# Interface Changes in an Antibody Fv Modelled Against a DUF4258 Protein

The target was a DUF4258 domain-containing protein from Nitrospirota, or possibly one domain of it.

Target sequence (residues cited without a prefix): MEIDAIRTSISKGNFFVTDHALTEGFKDGISVADILHVIQTRKIIDQYPDRKWYLIYGHSADTTPVHVVVDFSAGRSVDIVTTYVPQQDQWIKSQIRKKESARQQGLS

Starting Fv (heavy chain H: and light chain L:, each numbered sequentially): VH: QVQLQESGAEVMKPGASVKISCKATGYTFTKYLIEWMKQRPGGGLEYIGEINPQYGIAYYNEKFKGKATFTADTSSNTAYMQLSSLTSEDSAVYYCARSRKVIDYWGQGTTLTVSS VL: DIELTQSPATLSVTPGDSVSLSCRASQSIDSFLHWYQQKSHEPPRLLIKYASTLESGIPSRFSGSGSGTDFTLSINSVETEDFGMYFCGQDTVNPVTFGGGTKLEIK

Folding the sequences together gives this model.
């Protein structure tokens, strides 16, 4: 399973948090520790089309819902591409993308 | 202009410890892993392990657990490998290398000789 | 551990010859196989990454092919600076492992 390989890379330190993810995480109060905890304890809930990016859903230490997007296209190395608090106007139960919000975000 | 400069050759007695340094210049130190390899006479390459300098997380090949210890100092852009309880089996050239998805640049190597 | 088996162990050639070096993996590693050159008294240098992608600054006479378990490094018209050791390496499955090497030497 991709999540098991991702967790293995995390535990070995073969991961990098992009500057974009750090910036977006700080805006939403999401620490690197929150990101790692979500990856280690939660499952992939979506895969982005045409890029080996995976969406993982969990919670921060203060129980805030958190999305973590990882790039695992290189096989061994994990890049954390972005992280954010999923907005209720775009997500059902923080897990299911609303059809209208997918068009408005421009995600392919 | 990427450079990984390792510390100079070492001659050590059995039972001692040694610390090999690997100073990085020409790139952002915290955006790459530092990998460590051993090469004995006869040419075979053996992976010792790696460290993520950003977070200080190290991973060791099972064969080298208890033998090697990695650290990284982001203020000096230098990675270190300590080898403990030296024996003649530790005599080799030791390389540091950087890695982001692939090992793409190697230091010049440090020759370690362990003799009584 | 993934075992990488390189053959031949030694390849004696004259400059101008074209050669192929083999690396076989004990299990599938998709295309995550890399080739390194090591000249006498020098560190290894990356030649080919991901089985077939030529590293920047490496002469086009070098090429790589293969996927899964069977990989080939080819040198079209060997030059005198090409003599030395060639290693394959994989870093997709821990621990990172290398082949035993092929020595390319002048006949």
């Amino acid at each position: 399973m991709e999540i098991d390989a991702i967790r293995t890379s995390i535990s070995k330190g073969n991961f990098f948090v992009t500057d974009h993810a750090l910036t977006e995480g700080f805006k939403d109060g999401i620490s690197v520790a929150d990101i790692l905890h979500v990856i280690q304890t939660r499952k992939i809930i979506d895969q982005y089309p045409d890029r080996k990016w995976y969406l993982i859903y969990g919670h921060s230490a203060d129980t805030t819902p958190v999305h973590v997007v990882v790039d695992f296209s290189a096989g061994r190395s994990v890049d954390i591409v972005t992280t954010y608090v999923p907005q209720q106007d775009q997500w059902i139960k923080s897990q299911i993308r609303k059809k209208e919000s997918a068009r408005q975000q421009g995600l392919s | 202009q990427v450079q990984l400069q390792e510390s100079g050759a070492e001659v050590m007695k059995p039972g001692a410890s040694v610390k090999i340094s690997c100073k990085a210049t020409g790139y952002t130190f915290t955006k790459y892993l530092i990998e460590w390899m051993k090469q004995r006479p006869g040419g075979g390459l053996e992976y010792i392990g790696e460290i993520n300098p950003q977070y200080g997380i190290a991973y060791y090949n099972e064969k080298f657990k208890g033998k090697a210890t990695f650290t990284a100092d982001t203020s000096s852009n230098t990675a270190y490998m300590q080898l403990s309880s030296l024996t003649s089996e530790d005599s080799a050239v030791y390389y540091c290398a950087r890695s982001r998805k692939v090992i793409d640049y190697w230091g010049q190597g440090t020759t370690l000789t362990v003799s009584s | 551990d993934i075992e990488l088996t390189q053959s031949p162990a030694t390849l004696s050639v004259t400059p101008g010859d074209s050669v192929s070096l083999s690396c076989r993996a004990s299990q599938s590693i998709d295309s995550f196989l890399h080739w390194y050159q090591q000249k006498s008294h020098e560190p290894p240098r990356l030649l080919i990454k991901y089985a077939s992608t030529l590293e920047s600054g490496i002469p086009s006479r070098f090429s790589g092919s293969g996927s899964g378990t069977d990989f080939t490094l080819s040198i079209n018209s060997v030059e005198t600076e090409d003599f030395g050791m060639y290693f394959c390496g994989q870093d997709t499955v821990n621990p990172v492992t290398f082949g035993g090497g092929t020595k390319l030497e002048i006949k």

All structures and outcomes described here came from computation, and no affinity was measured.

## 1. Variant L:Y50F

The L:Y50F change in CDR-L2 was predicted to be tolerated, scoring about level with the starting design. L:Tyr50 had made no consistent contact, whereas phenylalanine, which lacks the hydroxyl, packed against Ala74. L:Phe32 also reached Gly75, and H:Arg100 gained a backbone hydrogen bond with Ser77. These additions brought no clear benefit, and the starting design remained the baseline.

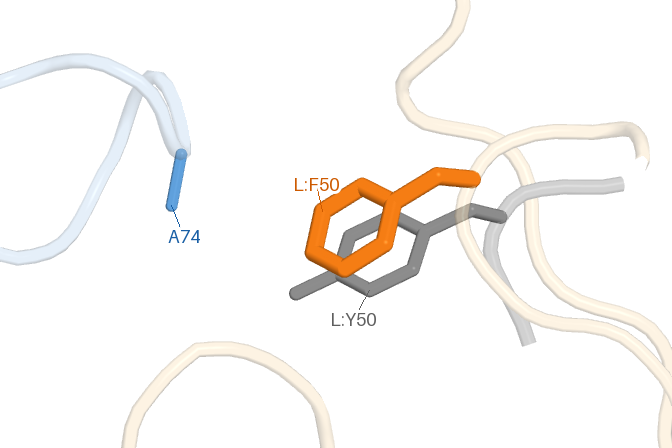
L:Y50F beside Ala74, with the old side chain in gray, the new one in orange and the target in blue. Here and below, any dashes link polar atoms that lie close in one sampled model; a bond that most other predictions lack is treated as absent in the text.

## 2. Variant H:I57T

With H:I57T in CDR-H2, the Fv was far less likely to bind, by the model. H:Ile57 had rested on Lys12, Gly13 and Phe15, where a target helix leads through a loop into a strand. Threonine is also branched, but smaller and polar, and probably covered this patch poorly. No reliable complex was obtained.

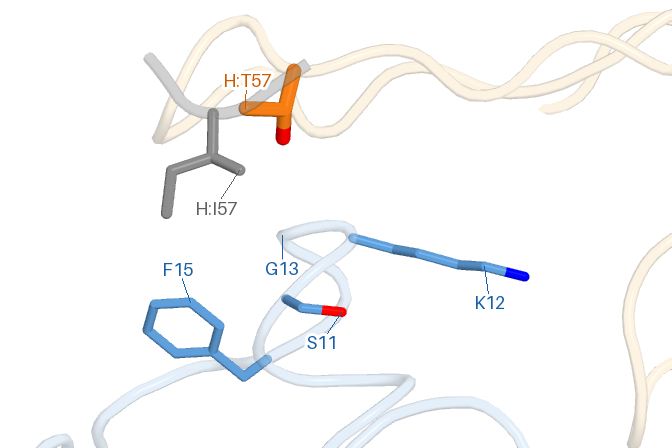
H:I57T with Ser11, Lys12, Gly13 and Phe15.

## 3. Variant H:L33V/H:Y55G

The pair H:L33V/H:Y55G underperformed severely in silico. H:Leu33 in CDR-H1 had packed on Asn14 and Phe16, and H:Tyr55 in CDR-H2 on Phe15 and Val32. Both changes removed nonpolar surface, but the variant could not be placed with confidence, and their effects were inseparable.

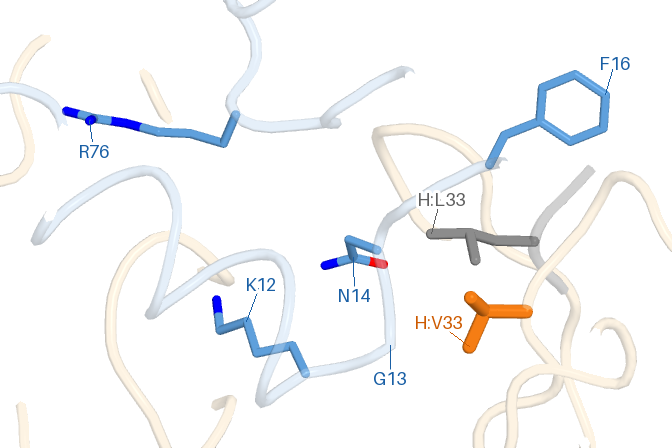
H:L33V amid Lys12, Gly13, Asn14, Phe16 and Arg76.

## 4. Variant H:Y59L

H:Y59L, in CDR-H2, scored far below the baseline. The tyrosine had lain against Lys12, and an aromatic face may suit the long lysine side chain better than a branched aliphatic group does. The leucine variant gave no dependable structure in which to check this.

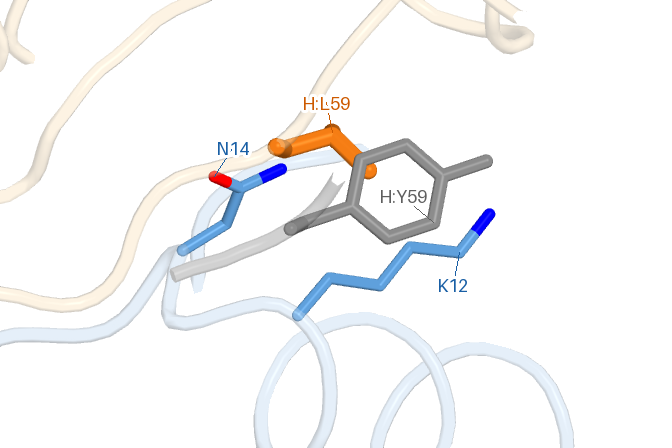
H:Y59L near Lys12 and Asn14.

## 5. Variant H:R100F

The CDR-H3 change H:R100F was predicted to be damaging. H:Arg100 had both packed on Phe16 and formed a salt bridge with Asp79, two strand residues. Phenylalanine preserved only the packing, so the lost charge pair plausibly explained the decline in this background.

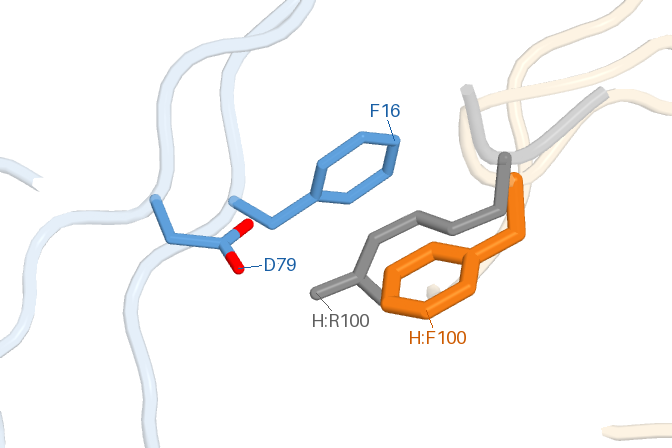
H:R100F with Phe16 and Asp79.

## 6. Variant H:R100F/L:F32H/L:D91S/L:N94Y

Together, H:R100F/L:F32H/L:D91S/L:N94Y outperformed the baseline in silico and replaced it. In CDR-L3, L:Asn94 had only packed on Lys12, while the larger L:Tyr94 also packed on Arg76 and hydrogen-bonded to Asn14 and Arg76. L:Ser91 kept the backbone hydrogen bond to Arg76 that aspartate had made. In CDR-L1, L:His32 retained the Ala74 contact and used its polar ring to bond to the Ser73 backbone.

H:Phe100 packed on Phe16 and Asp79, and H:Tyr55 lost touch with Val32. Since H:R100F alone had been unfavorable, the light-chain changes presumably compensated, although none could be credited individually.

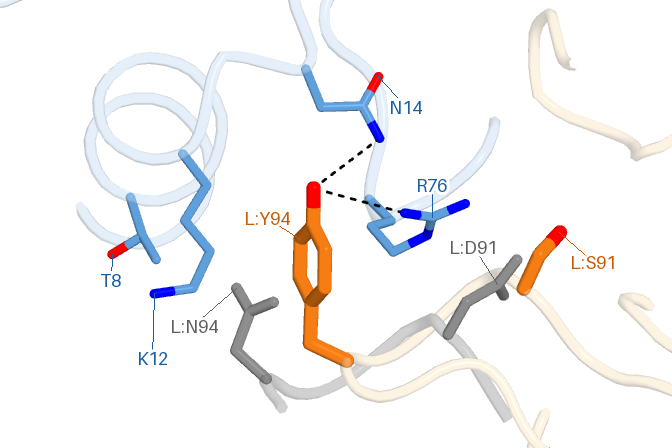
L:N94Y and L:D91S with Thr8, Lys12, Asn14 and Arg76.

## 7. Variant H:K31L/H:I57L/L:Y94E/L:V96W

The model judged H:K31L/H:I57L/L:Y94E/L:V96W much less likely to bind than the new baseline. The changes removed the charge that paired H:Lys31 with Asp19, reshaped the side chain over Lys12 and Gly13, and took away the ring of L:Tyr94. They also put a bulky indole where L:Val96 had only grazed Arg76. With no credible arrangement predicted, any of them could have been responsible.

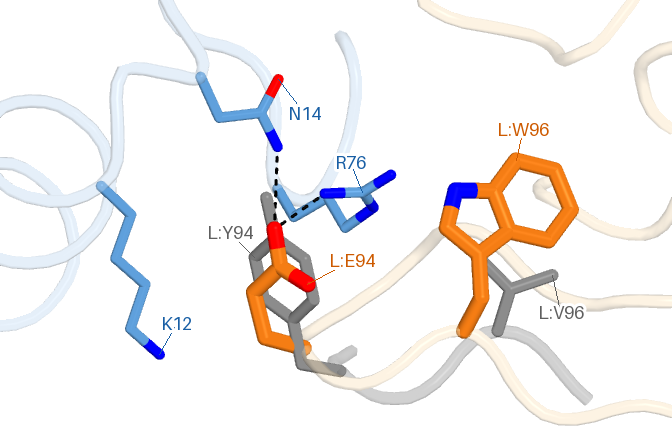
L:Y94E and L:V96W with Lys12, Asn14 and Arg76.

## 8. Variant H:Y55F/L:T92N

H:Y55F/L:T92N scored about the same as the baseline and was not retained. H:Phe55 kept the Phe15 contact and regained Val32, suggesting that this hydrophobic patch needed no hydroxyl. L:Thr92 had hydrogen-bonded to the Ala74 backbone, whereas L:Asn92 made a backbone-to-backbone bond with Arg76. L:His32 gained contact with Gly75, but H:Lys101 lost a salt bridge to Asp71, so gains and losses may have cancelled.

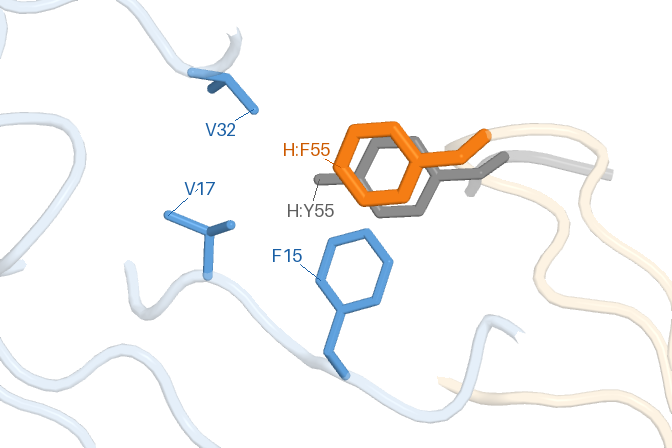
H:Y55F with Phe15, Val17 and Val32.

## 9. Variant H:I57F

Introducing H:I57F was predicted to be highly damaging. Isoleucine had packed on Lys12 and Gly13, and the phenylalanine variant yielded no trustworthy complex. Because both a smaller polar residue and a larger nonpolar one had fared badly, the site appeared to require a particular shape as well as hydrophobicity.

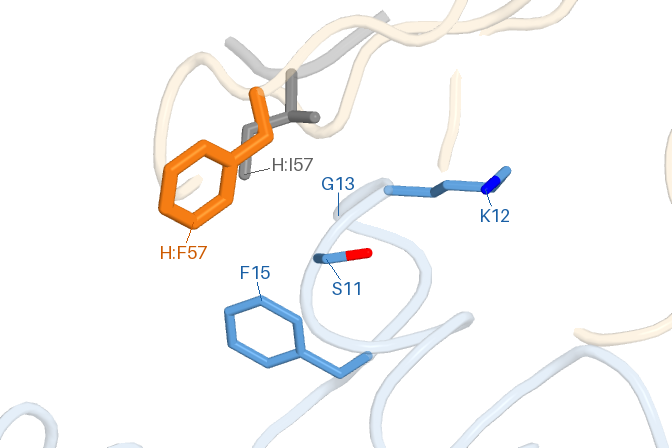
H:I57F with Ser11, Lys12, Gly13 and Phe15.

## 10. Variant H:Y32V/H:Y59V/L:H32K/L:Y50F

The combination H:Y32V/H:Y59V/L:H32K/L:Y50F fell far below the baseline in score. L:Lys32 still packed on Ala74 but lacked the histidine's bond to Ser73, and L:Thr92 lost its bond to Ala74. H:Val59 still met Lys12, though without an aromatic face. H:Val32, like the tyrosine before it, scarcely reached Phe16, which H:Asn52 now touched, and L:Phe50 made no lasting contact. A looser hold on the Ser73–Ala74 loop and reduced coverage of Lys12 were both possible causes.

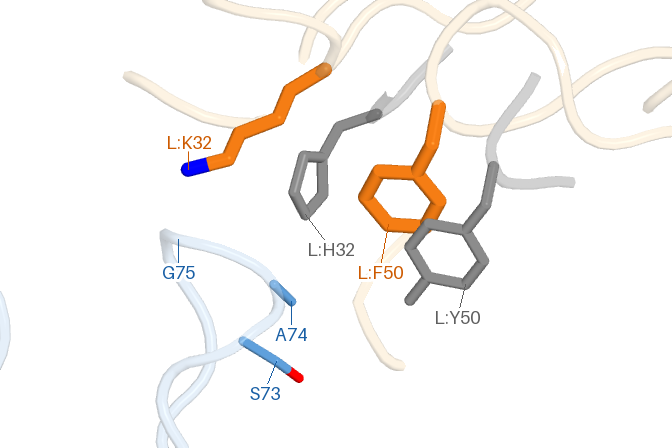
L:H32K and L:Y50F with Ser73, Ala74 and Gly75.

## 11. Variant H:L33N/H:Y59K

H:L33N/H:Y59K underperformed by a wide margin in silico. One change replaced the leucine over Asn14 and Phe16 with an amide, and the other exchanged the ring beside Lys12 for a positive charge that might repel it. The modelled placement was too uncertain to show which mattered.

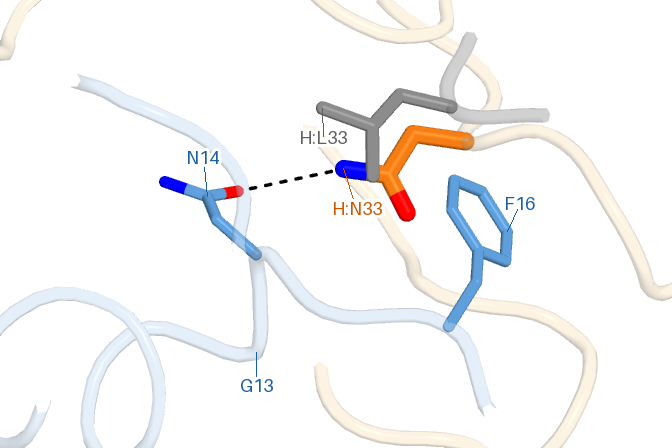
H:L33N with Gly13, Asn14 and Phe16.

## 12. Variant H:Y32F/H:N52H/H:S99Y/L:H32S

For H:Y32F/H:N52H/H:S99Y/L:H32S, the predicted effect was strongly damaging. H:Asn52 in CDR-H2 had hydrogen-bonded to the backbone of Gly13 and Phe15, but histidine kept only the Phe15 bond. L:Ser32 lost hold of Ser73 and Ala74, H:Lys101 lost its Asp71 salt bridge, and H:Phe32 stayed marginal.

In contrast, H:Tyr99 hydrogen-bonded to Asn14, Arg76 and Ser77 and packed on Phe16 and Arg76, where serine had hardly made contact. These additions evidently did not rescue the variant.

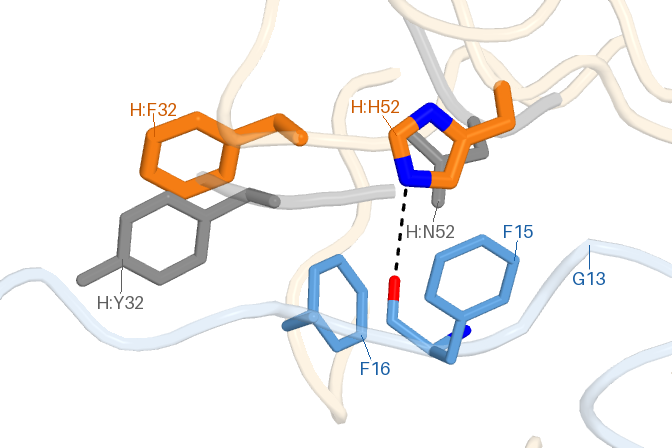
H:N52H and H:Y32F with Gly13, Phe15 and Phe16.

## 13. Variant H:N52Q

H:N52Q left the Fv far less likely to bind, by the model. Glutamine, longer by a methylene, kept the Phe15 hydrogen bond and packed on Gly13 and Phe16. Like histidine, however, it lost the bond to the Gly13 backbone. Asparagine therefore seemed to have the reach needed to bridge this turn.

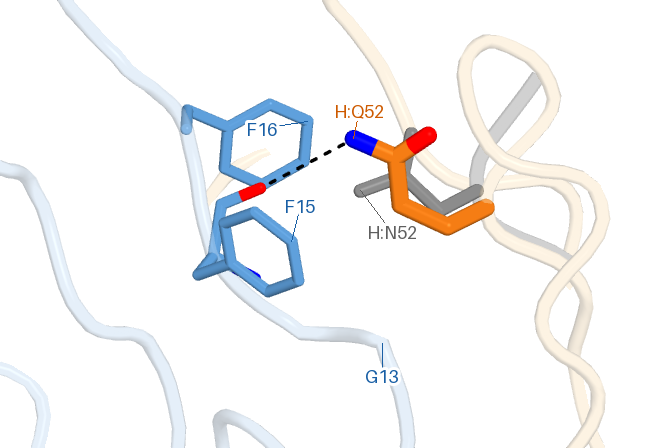
H:N52Q with Gly13, Phe15 and Phe16.

## 14. Variant H:L33F

The change H:L33F scored far below the baseline. Leucine had fitted against Asn14 and Phe16, and a rigid phenyl ring may have been too bulky for that space. This remained an inference, since the complex could not be modelled convincingly.

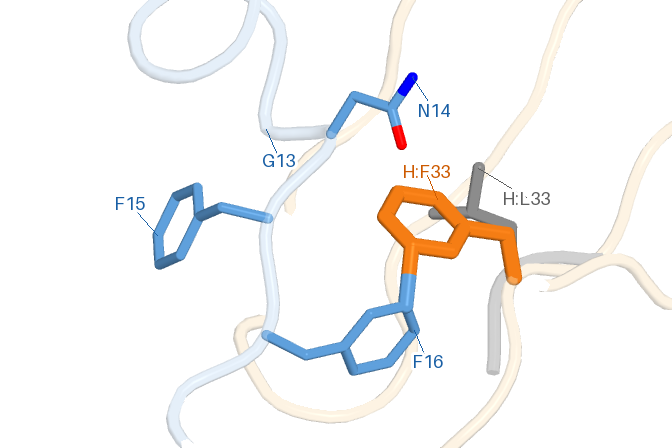
H:L33F with Gly13, Asn14, Phe15 and Phe16.

## 15. Variant L:Y94W

L:Y94W was predicted to be advantageous and became the baseline. Tryptophan gave up the tyrosine's hydrogen bonds to Asn14 and Arg76 but packed across Ser9, Lys12, Asn14 and Arg76. Broad aromatic coverage, from the helix to the Arg76 loop, apparently mattered more than those bonds.

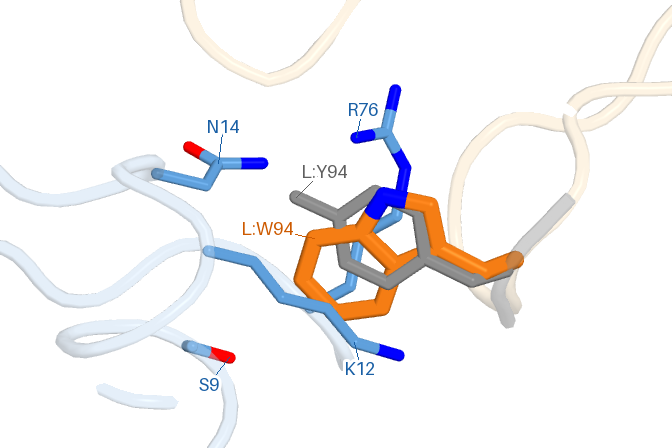
L:Y94W with Ser9, Lys12, Asn14 and Arg76.

## 16. Variant H:L33N/H:F100Y

H:L33N/H:F100Y outperformed the baseline in silico and was adopted. H:Asn33 kept the Phe16 contact and traded packing on Asn14 for a hydrogen bond to the Gly13 backbone. H:Tyr100 preserved the packing on Phe16 and Asp79 and added a hydrogen bond to Asp79, again giving that carboxylate a polar partner here. H:Glu50 also bonded to Asn14, H:Tyr55 regained Val32, and H:Ile57 regained Phe15.

Neither change was tested alone. The result suggested that variant 11 had suffered from H:Y59K, although the backgrounds differed.

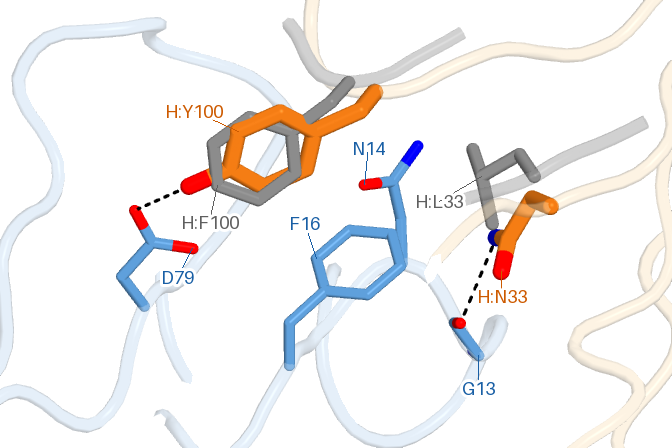
H:L33N and H:F100Y with Gly13, Asn14, Phe16 and Asp79.

## The Resulting Design and the Target's Preferences

Variant 16 was the best design overall, with a confidently predicted interface and a score far above that of the start. It carried H:L33N/H:R100Y/L:F32H/L:D91S/L:N94W.

Final sequence: VH: QVQLQESGAEVMKPGASVKISCKATGYTFTKYNIEWMKQRPGGGLEYIGEINPQYGIAYYNEKFKGKATFTADTSSNTAYMQLSSLTSEDSAVYYCARSYKVIDYWGQGTTLTVSS VL: DIELTQSPATLSVTPGDSVSLSCRASQSIDSHLHWYQQKSHEPPRLLIKYASTLESGIPSRFSGSGSGTDFTLSINSVETEDFGMYFCGQSTVWPVTFGGGTKLEIK

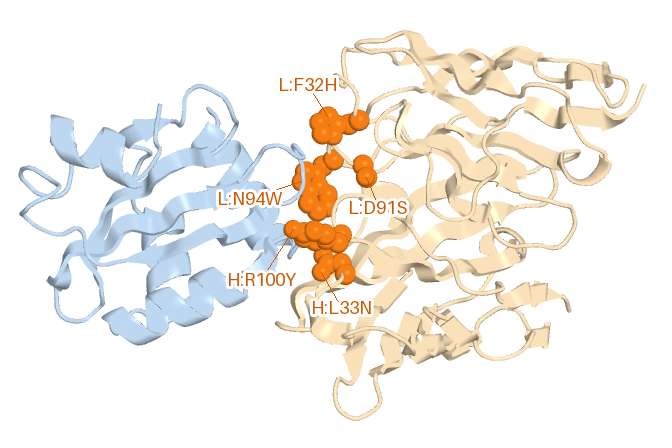
The final complex, with the target in pale blue, the binder in pale orange and side chains that differ from the start as orange spheres.

Along Lys12–Phe16, the predictions favored close fit: H:Asn52 bonding to the backbone, H:Ile57 over the turn, H:Tyr59 against Lys12 and either tyrosine or phenylalanine at H:55. A large aromatic residue at L:94, preferably tryptophan, linked this region to Arg76. The best model also used compact polar residues at H:33 and L:32 to engage exposed backbone, and H:Tyr100 to combine packing on Phe16 with a bond to Asp79.

It retained salt bridges from H:Glu35 and H:Glu50 to Arg76, H:Lys31 to Asp19 and H:Lys101 to Asp79, although none was tested in isolation. The predictions argued against replacing H:Asn52, H:Ile57 or H:Tyr59, against placing a bulky ring at H:33, and against adding contacts at the expense of existing hydrogen bonds to the target's backbone.